Target, the Zn-ribbon domain-containing OB-fold protein from a Chloroflexota bacterium: MLEKIKQMGQARQVTGEIPIYHRYTLGVAGERFFKAMRDGRQILVSPCPKCQDRLLPPKMYCERCFEETSDDWLPLEGPGYIRSFTVLHQSLDEEPLDHPTVVALISWEGIRGGLIHRVLGVDPAQVTTGMAVEPVWAEERTGALSDISHFRAA

Starting antibody Fv, with heavy (H:) and light (L:) chains each numbered sequentially: VH: EVQLVESGAEVKKPGASVKVSCKASGYNFLLGTIHWVRQAPGQRLEWMGWILIRLGLTKYSQKFQDRVTITRDTSASTAYMELSSLRSEDTAIYYCARDLRDFKLLGIFDGNFVLAYWGQGTLVTVSS VL: QSALTQPASVSGSPGQSITISCTGTSSDVIGYGYVSWFQQHPGKAPKLMLYDVSKRPSGVSSRFSGSKSGNTASLTISGLQAEDEADYYCSSSTSDDTVVFGGGTKLTVL

A model of the two together, with the target as the first chain:
Amino acid sequence: MLEKIKQMGQARQVTGEIPIYHRYTLGVAGERFFKAMRDGRQILVSPCPKCQDRLLPPKMYCERCFEETSDDWLPLEGPGYIRSFTVLHQSLDEEPLDHPTVVALISWEGIRGGLIHRVLGVDPAQVTTGMAVEPVWAEERTGALSDISHFRAA
Amino acid sequence: EVQLVESGAEVKKPGASVKVSCKASGYNFLLGTIHWVRQAPGQRLEWMGWILIRLGLTKYSQKFQDRVTITRDTSASTAYMELSSLRSEDTAIYYCARDLRDFKLLGIFDGNFVLAYWGQGTLVTVSS
Amino acid sequence: QSALTQPASVSGSPGQSITISCTGTSSDVIGYGYVSWFQQHPGKAPKLMLYDVSKRPSGVSSRFSGSKSGNTASLTISGLQAEDEADYYCSSSTSDDTVVFGGGTKLTVL
């Protein structure tokens, strides 16, 4: 269907390898995770009943405890924070961008793991580690990380 | 087959800098994370830092953060580690290693690092 | 800060089983779910033997197995052979997204 999109700002999934790779990597847990994003605008974590860690991505198995995780997955609440970031001057296909784009590793308090995503609506020179951010959800969602359009300052 | 080929041995004087290269093949370089690890003669392995190749995002060991710079050239499928202000105790073999896991631009980060594939090592000798 | 403690040396006879321990000395969160083990022969690069505590990469003998209990991960080598004589390192990821190595264990086969 879709071949390749080079334009900045279009919210379209391009290439089949990314969606296929995610399903292969995440399996059943990944299906549930992305359905919650698509249908509920939620980012779910799985709590380990033994160590009480909350895992992102949610997993059927806690590798620390060697236990099955709880089926009672929880939505993340409150803002995330920028753990680290970079400023990209080229698109995903290494074409020049009109404006630099911040890409950040975003995590939440008390959560093992995080998301890598774009941060918009802020001067890249003003971005710092520890900055609070919140998701901006796409209007049309397909069950992918692009269901979050970007993160913004919270 | 994943292969990492490092640059040749170096002899340096104290105060100089060294830049070691690590040319990767057998996988999509943009999906990789490259670690740098050193080992002085008769000593333990010391992790120095990593780079997520697609983003150019780096993390350094606190011990080395003031002197190490890790970079890459995506068109050459090559990562680099530069260590400045060399001292005699920096005499070591410097390895690059590729993490087992692939890393995409929009992605999920679980903080699990597995140094699965190693270069052959580069001996750096620092002497007067 | 974060540290992984290994015994300096262990020894065993051919055919025996031996175990090498790796104990975390801090509460760095990611540690023991992400322990890897490396074998290093003199003059060679380290070789990954186990990752995620107990998973074996392709080509690694089933004589190598891993487990954990509490803050301690263990590498067990069964049916000890002369070529198993090497240095062994554990590693783990930290909550600060860094990697730490243990001090290494010299395995002697007698």

All structures and binding outcomes here are computational predictions, not measurements.

## Mutant 1

H:F103E + H:D110N is predicted to bind more weakly than the starting design, though with some doubt, and the start remains the incumbent. In CDR-H3, H:Phe103 rests against target Ile116 and H:Asp110 forms a salt bridge with target Lys59. Neither replacement holds a steady contact, plausibly because glutamate suits a nonpolar surface poorly and asparagine lacks the charge.

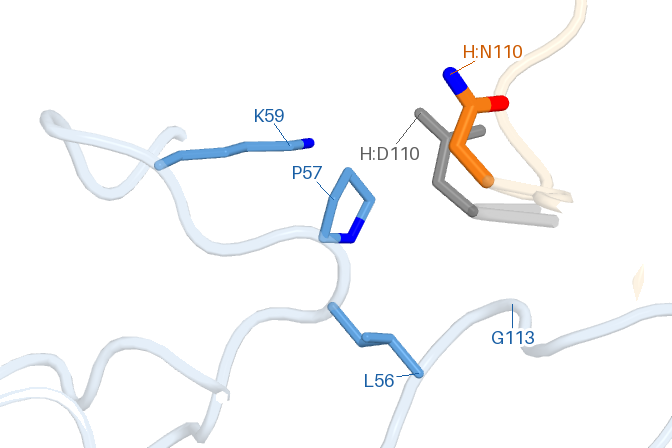
H:D110N near Pro57 and Lys59, with the old side chain gray, the new one orange and target residues blue. Throughout, dashed lines are the polar contacts of just the one model drawn; only those that persist from model to model count as bonds in the text.

## Mutant 2

H:L105S + H:G111D is predicted to bind more tightly and becomes the incumbent. In CDR-H3, H:Ser105 only grazes target Leu92, where leucine made firm contact, while H:Asp111 gains a salt bridge to target Arg112. The pose shifts, adding a backbone hydrogen bond from H:Thr58 to target Ser84. The charge pair may explain the gain, but neither mutation is tested alone.

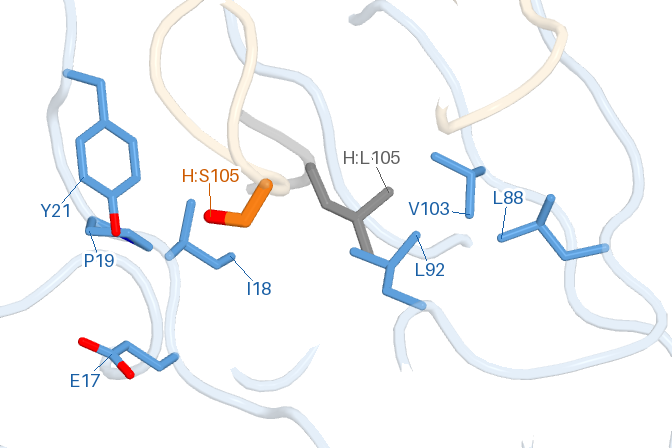
H:L105S beside target Pro19, Tyr21 and Leu92.

## Mutant 3

With H:K104N + L:D97G, predicted binding is weaker than the incumbent's. H:Asn104 loses the lysine's contact with target Tyr21. In CDR-L3, glycine gives up the aspartate's salt bridge to target Arg83 and its contact with target Leu105. Either mutation could be responsible.

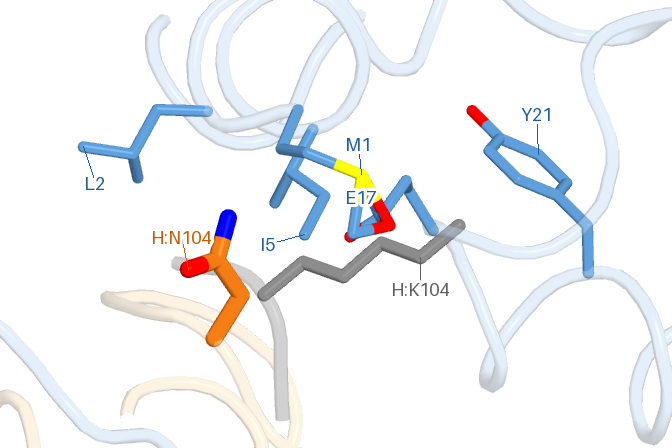
H:K104N with target Glu17 and Tyr21.

## Mutant 4

H:R54V is predicted to bind far more weakly. In CDR-H2, H:Arg54 lies against target Leu92 and hydrogen-bonds to its backbone, which valine's short, nonpolar side chain cannot do. Nearby, H:Leu57 loses target Phe85 and Thr86, and H:Thr58 loses target Ser84, suggesting that the arginine helps seat the whole loop.

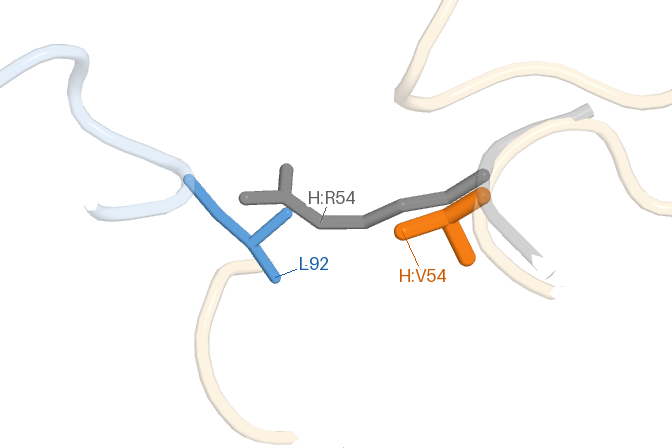
H:R54V near target Leu92, with the old binder overlaid on the new pose.

## Mutant 5

For H:L55K + H:K104W, the prediction is much weaker binding. H:Leu55 in CDR-H2 sits against target Val103, whereas lysine merely brushes that hydrophobic patch, where a charge is probably unwelcome. H:Trp104 finds nothing to replace the contact with target Tyr21. CDR-H2 also rearranges its other contacts, and the two mutations' effects cannot be separated.

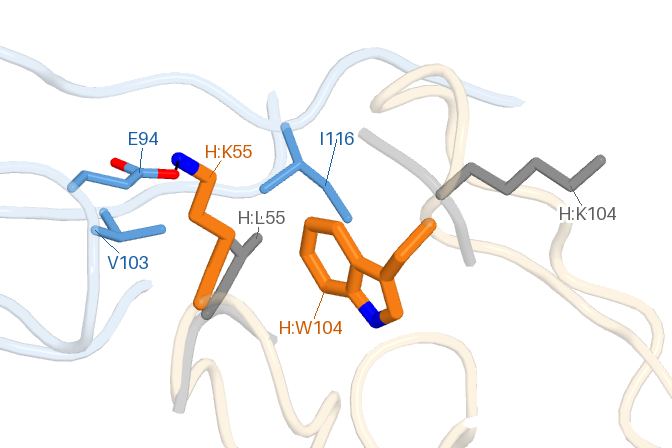
H:L55K + H:K104W with target Glu94, Val103 and Ile116, the old binder overlaid on the new pose.

## Mutant 6

H:G107T is predicted to bind more weakly. Threonine keeps this CDR-H3 glycine's main-chain hydrogen bond to target Ile116 and adds packing against that residue, while H:Lys104 loses target Tyr21. These contacts do not clearly explain the decline.

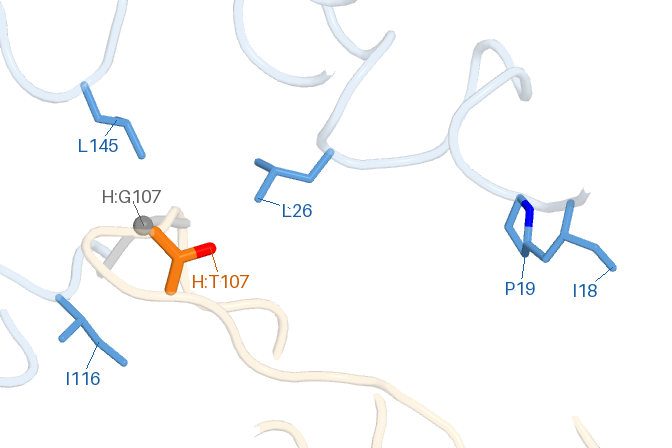
H:G107T near target Ile116 and Leu145.

## Mutant 7

H:G107R also weakens predicted binding. The main-chain bond survives, and arginine adds a hydrogen bond to target His117 and contact with target Leu145. However, the pose shifts, separating H:Leu106 from target Ile116 and H:Leu55 from target Val103. As with threonine, a side chain here may disturb more than it contributes.

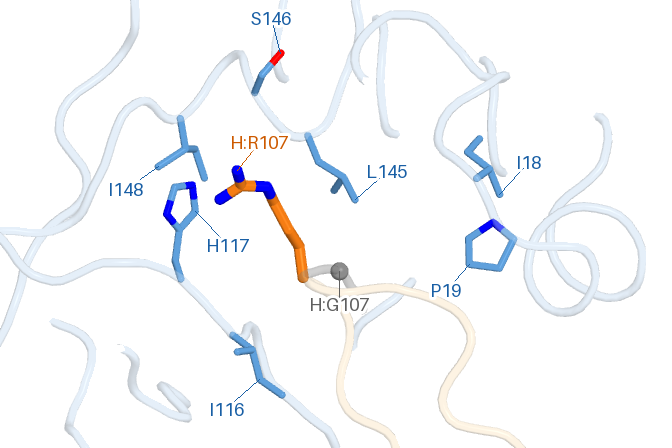
H:G107R with target Ile116, His117 and Leu145.

## Mutant 8

The H:L106K mutant is expected to bind more weakly. H:Leu106 nestles among target Ile18, Leu92, Val103, Ile116 and Arg118, but lysine only skims target Leu145. This largely hydrophobic site, bordered by an arginine, appears ill suited to a positive charge.

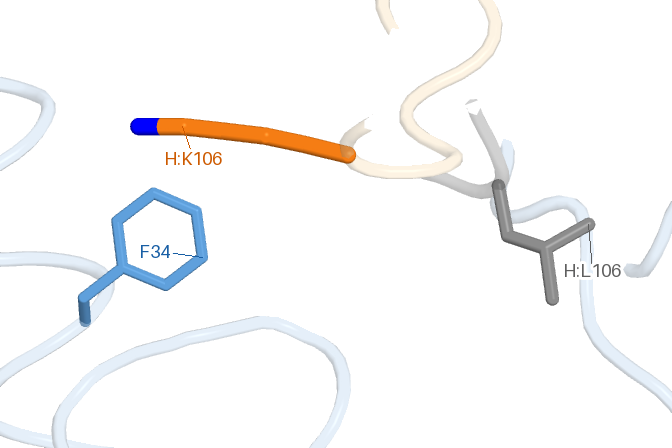
H:L106K and target Phe34, with the old binder superimposed on the new pose.

## Mutant 9

H:I108N leaves predicted binding about the same, so the incumbent stays. Asparagine retains the isoleucine's contact with target Pro57 and trades target His22 for Phe33, while H:Asp110 regains its salt bridge to target Lys59. This CDR-H3 position seems to tolerate a polar residue of similar size.

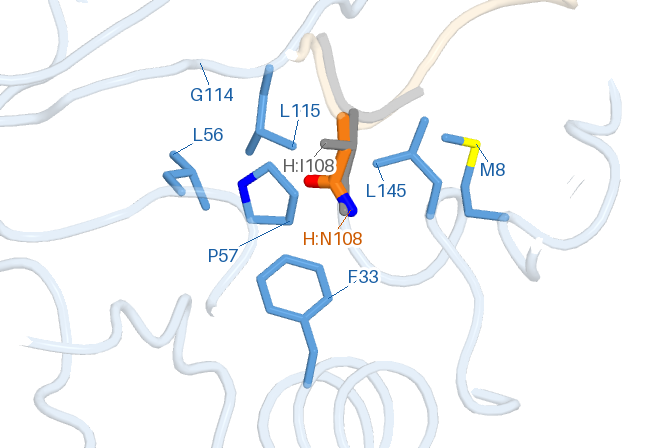
H:I108N among target Phe33, Pro57 and Leu145.

## Mutant 10

H:L100W is predicted to bind more tightly and is carried forward into the new incumbent. Neither leucine nor tryptophan at this CDR-H3 position touches the target steadily. As the pose shifts, L:Tyr34 meets target Arg112 and H:Lys104 leaves target Tyr21. The benefit is presumably indirect, perhaps from the larger ring changing how the loops sit.

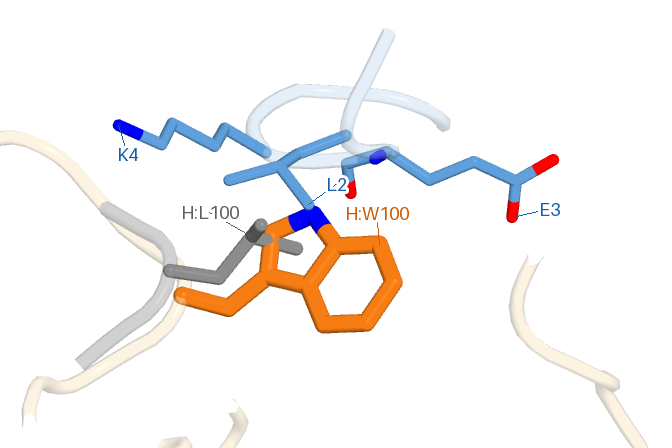
H:L100W with target Leu2, Glu3 and Lys4.

## Mutant 11

H:G107L + H:D111G is predicted to bind far more weakly than the new incumbent. H:Leu107 keeps the main-chain bond and reaches target Leu145, but H:Phe103 and H:Leu106 both lose target Ile116. H:Gly111 forfeits the salt bridge to target Arg112. Disturbed packing and the missing charge pair may both contribute.

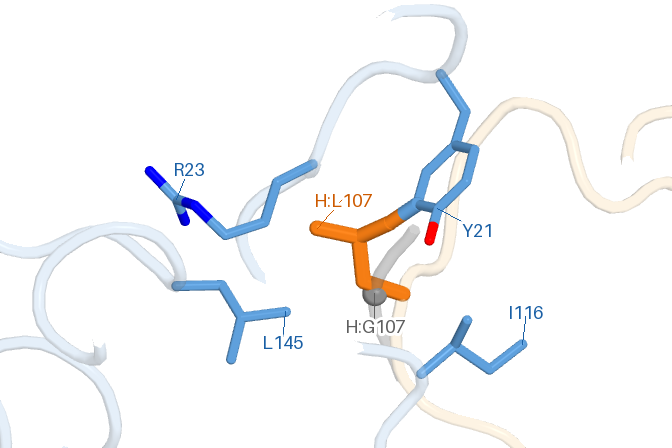
H:G107L near target Ile116 and Leu145, with the old binder overlaid on the new pose.

## Mutant 12

Combining H:K104E + L:S95R gives weaker predicted binding. Neither residue at H:104 has a steady target contact. L:Arg95 keeps the serine's backbone hydrogen bond to target Arg83 and gains a salt bridge to target Asp53, but sits near the like charge of target Arg64. Target Arg112 loses both its contact with L:Ser95 and its salt bridge to H:Asp111, which may offset the new pairing.

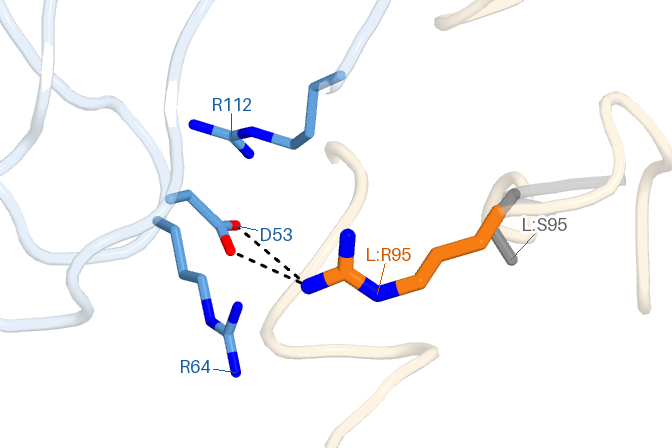
L:S95R among target Asp53, Arg64 and Arg112.

## Mutant 13

On its own, H:K104E is predicted to bind more weakly, so the previous decline need not come from L:S95R. The pose shifts, but neither lysine nor glutamate engages the target steadily, and the contacts offer no explanation. Longer-range electrostatics or loop conformation may be involved.

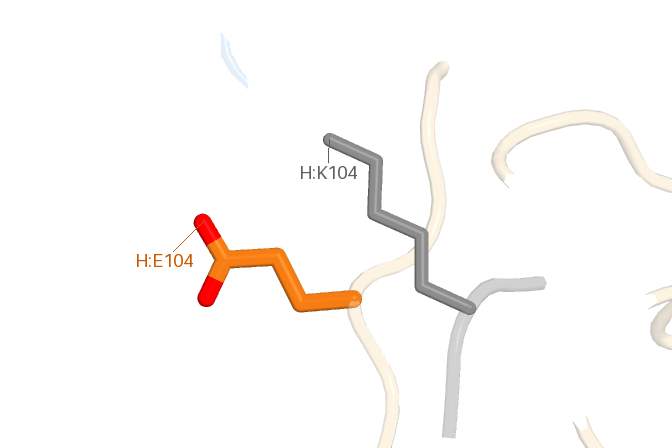
H:K104E, with no target residue close enough to be drawn.

## Mutant 14

H:D102P + H:I108V is predicted to bind much more weakly. H:Pro102 brushes target Arg23, where aspartate had no steady contact, and H:Val108 still meets target Pro57. In CDR-H2, however, H:Leu55, H:Thr58 and H:Lys59 lose target Val103, Ser84 and Arg83, respectively. Proline may reshape CDR-H3 and displace the antibody, although the smaller valine could also matter.

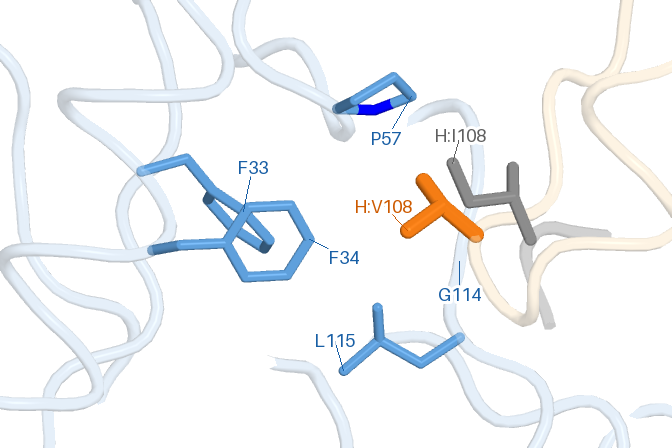
H:I108V near target Phe33, Pro57 and Leu115.

## Final design and target preferences

The best design carries H:L100W + H:L105S + H:G111D and is predicted to bind far more tightly than the start: VH: EVQLVESGAEVKKPGASVKVSCKASGYNFLLGTIHWVRQAPGQRLEWMGWILIRLGLTKYSQKFQDRVTITRDTSASTAYMELSSLRSEDTAIYYCARDWRDFKSLGIFDDNFVLAYWGQGTLVTVSS VL: QSALTQPASVSGSPGQSITISCTGTSSDVIGYGYVSWFQQHPGKAPKLMLYDVSKRPSGVSSRFSGSKSGNTASLTISGLQAEDEADYYCSSSTSDDTVVFGGGTKLTVL

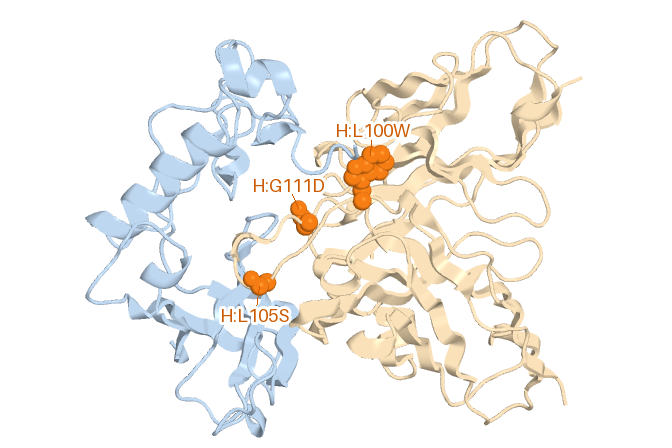
The final complex, with the target pale blue, the binder pale orange and side chains that differ from the start as orange spheres.

The predictions favor hydrophobic side chains against the target's strands: H:Leu55 and H:Leu106 at target Val103, H:Leu57 along target Ser84 to Thr86, and H:Phe103, H:Leu106 and H:Phe109 around target Ile116. H:Gly107 and H:Phe109 add main-chain hydrogen bonds to target Ile116 and Gly114. Around this core, the favored design pairs acidic H:Asp111 and L:Asp97 with target Arg112 and Arg83, although these aspartates are varied only in double mutants.

The predictions also favor arginine at H:54, tryptophan at H:100 and lysine at H:104, the last two without steady target contact in the final design. Serine is accommodated at H:105 and asparagine at H:108. Changes to avoid are a charge in the hydrophobic core, a bulkier residue in place of H:Gly107, glutamate at H:104 and, less certainly, proline at H:102. An added contact is not enough to tighten predicted binding, and several mutants that gain one give up established contacts elsewhere.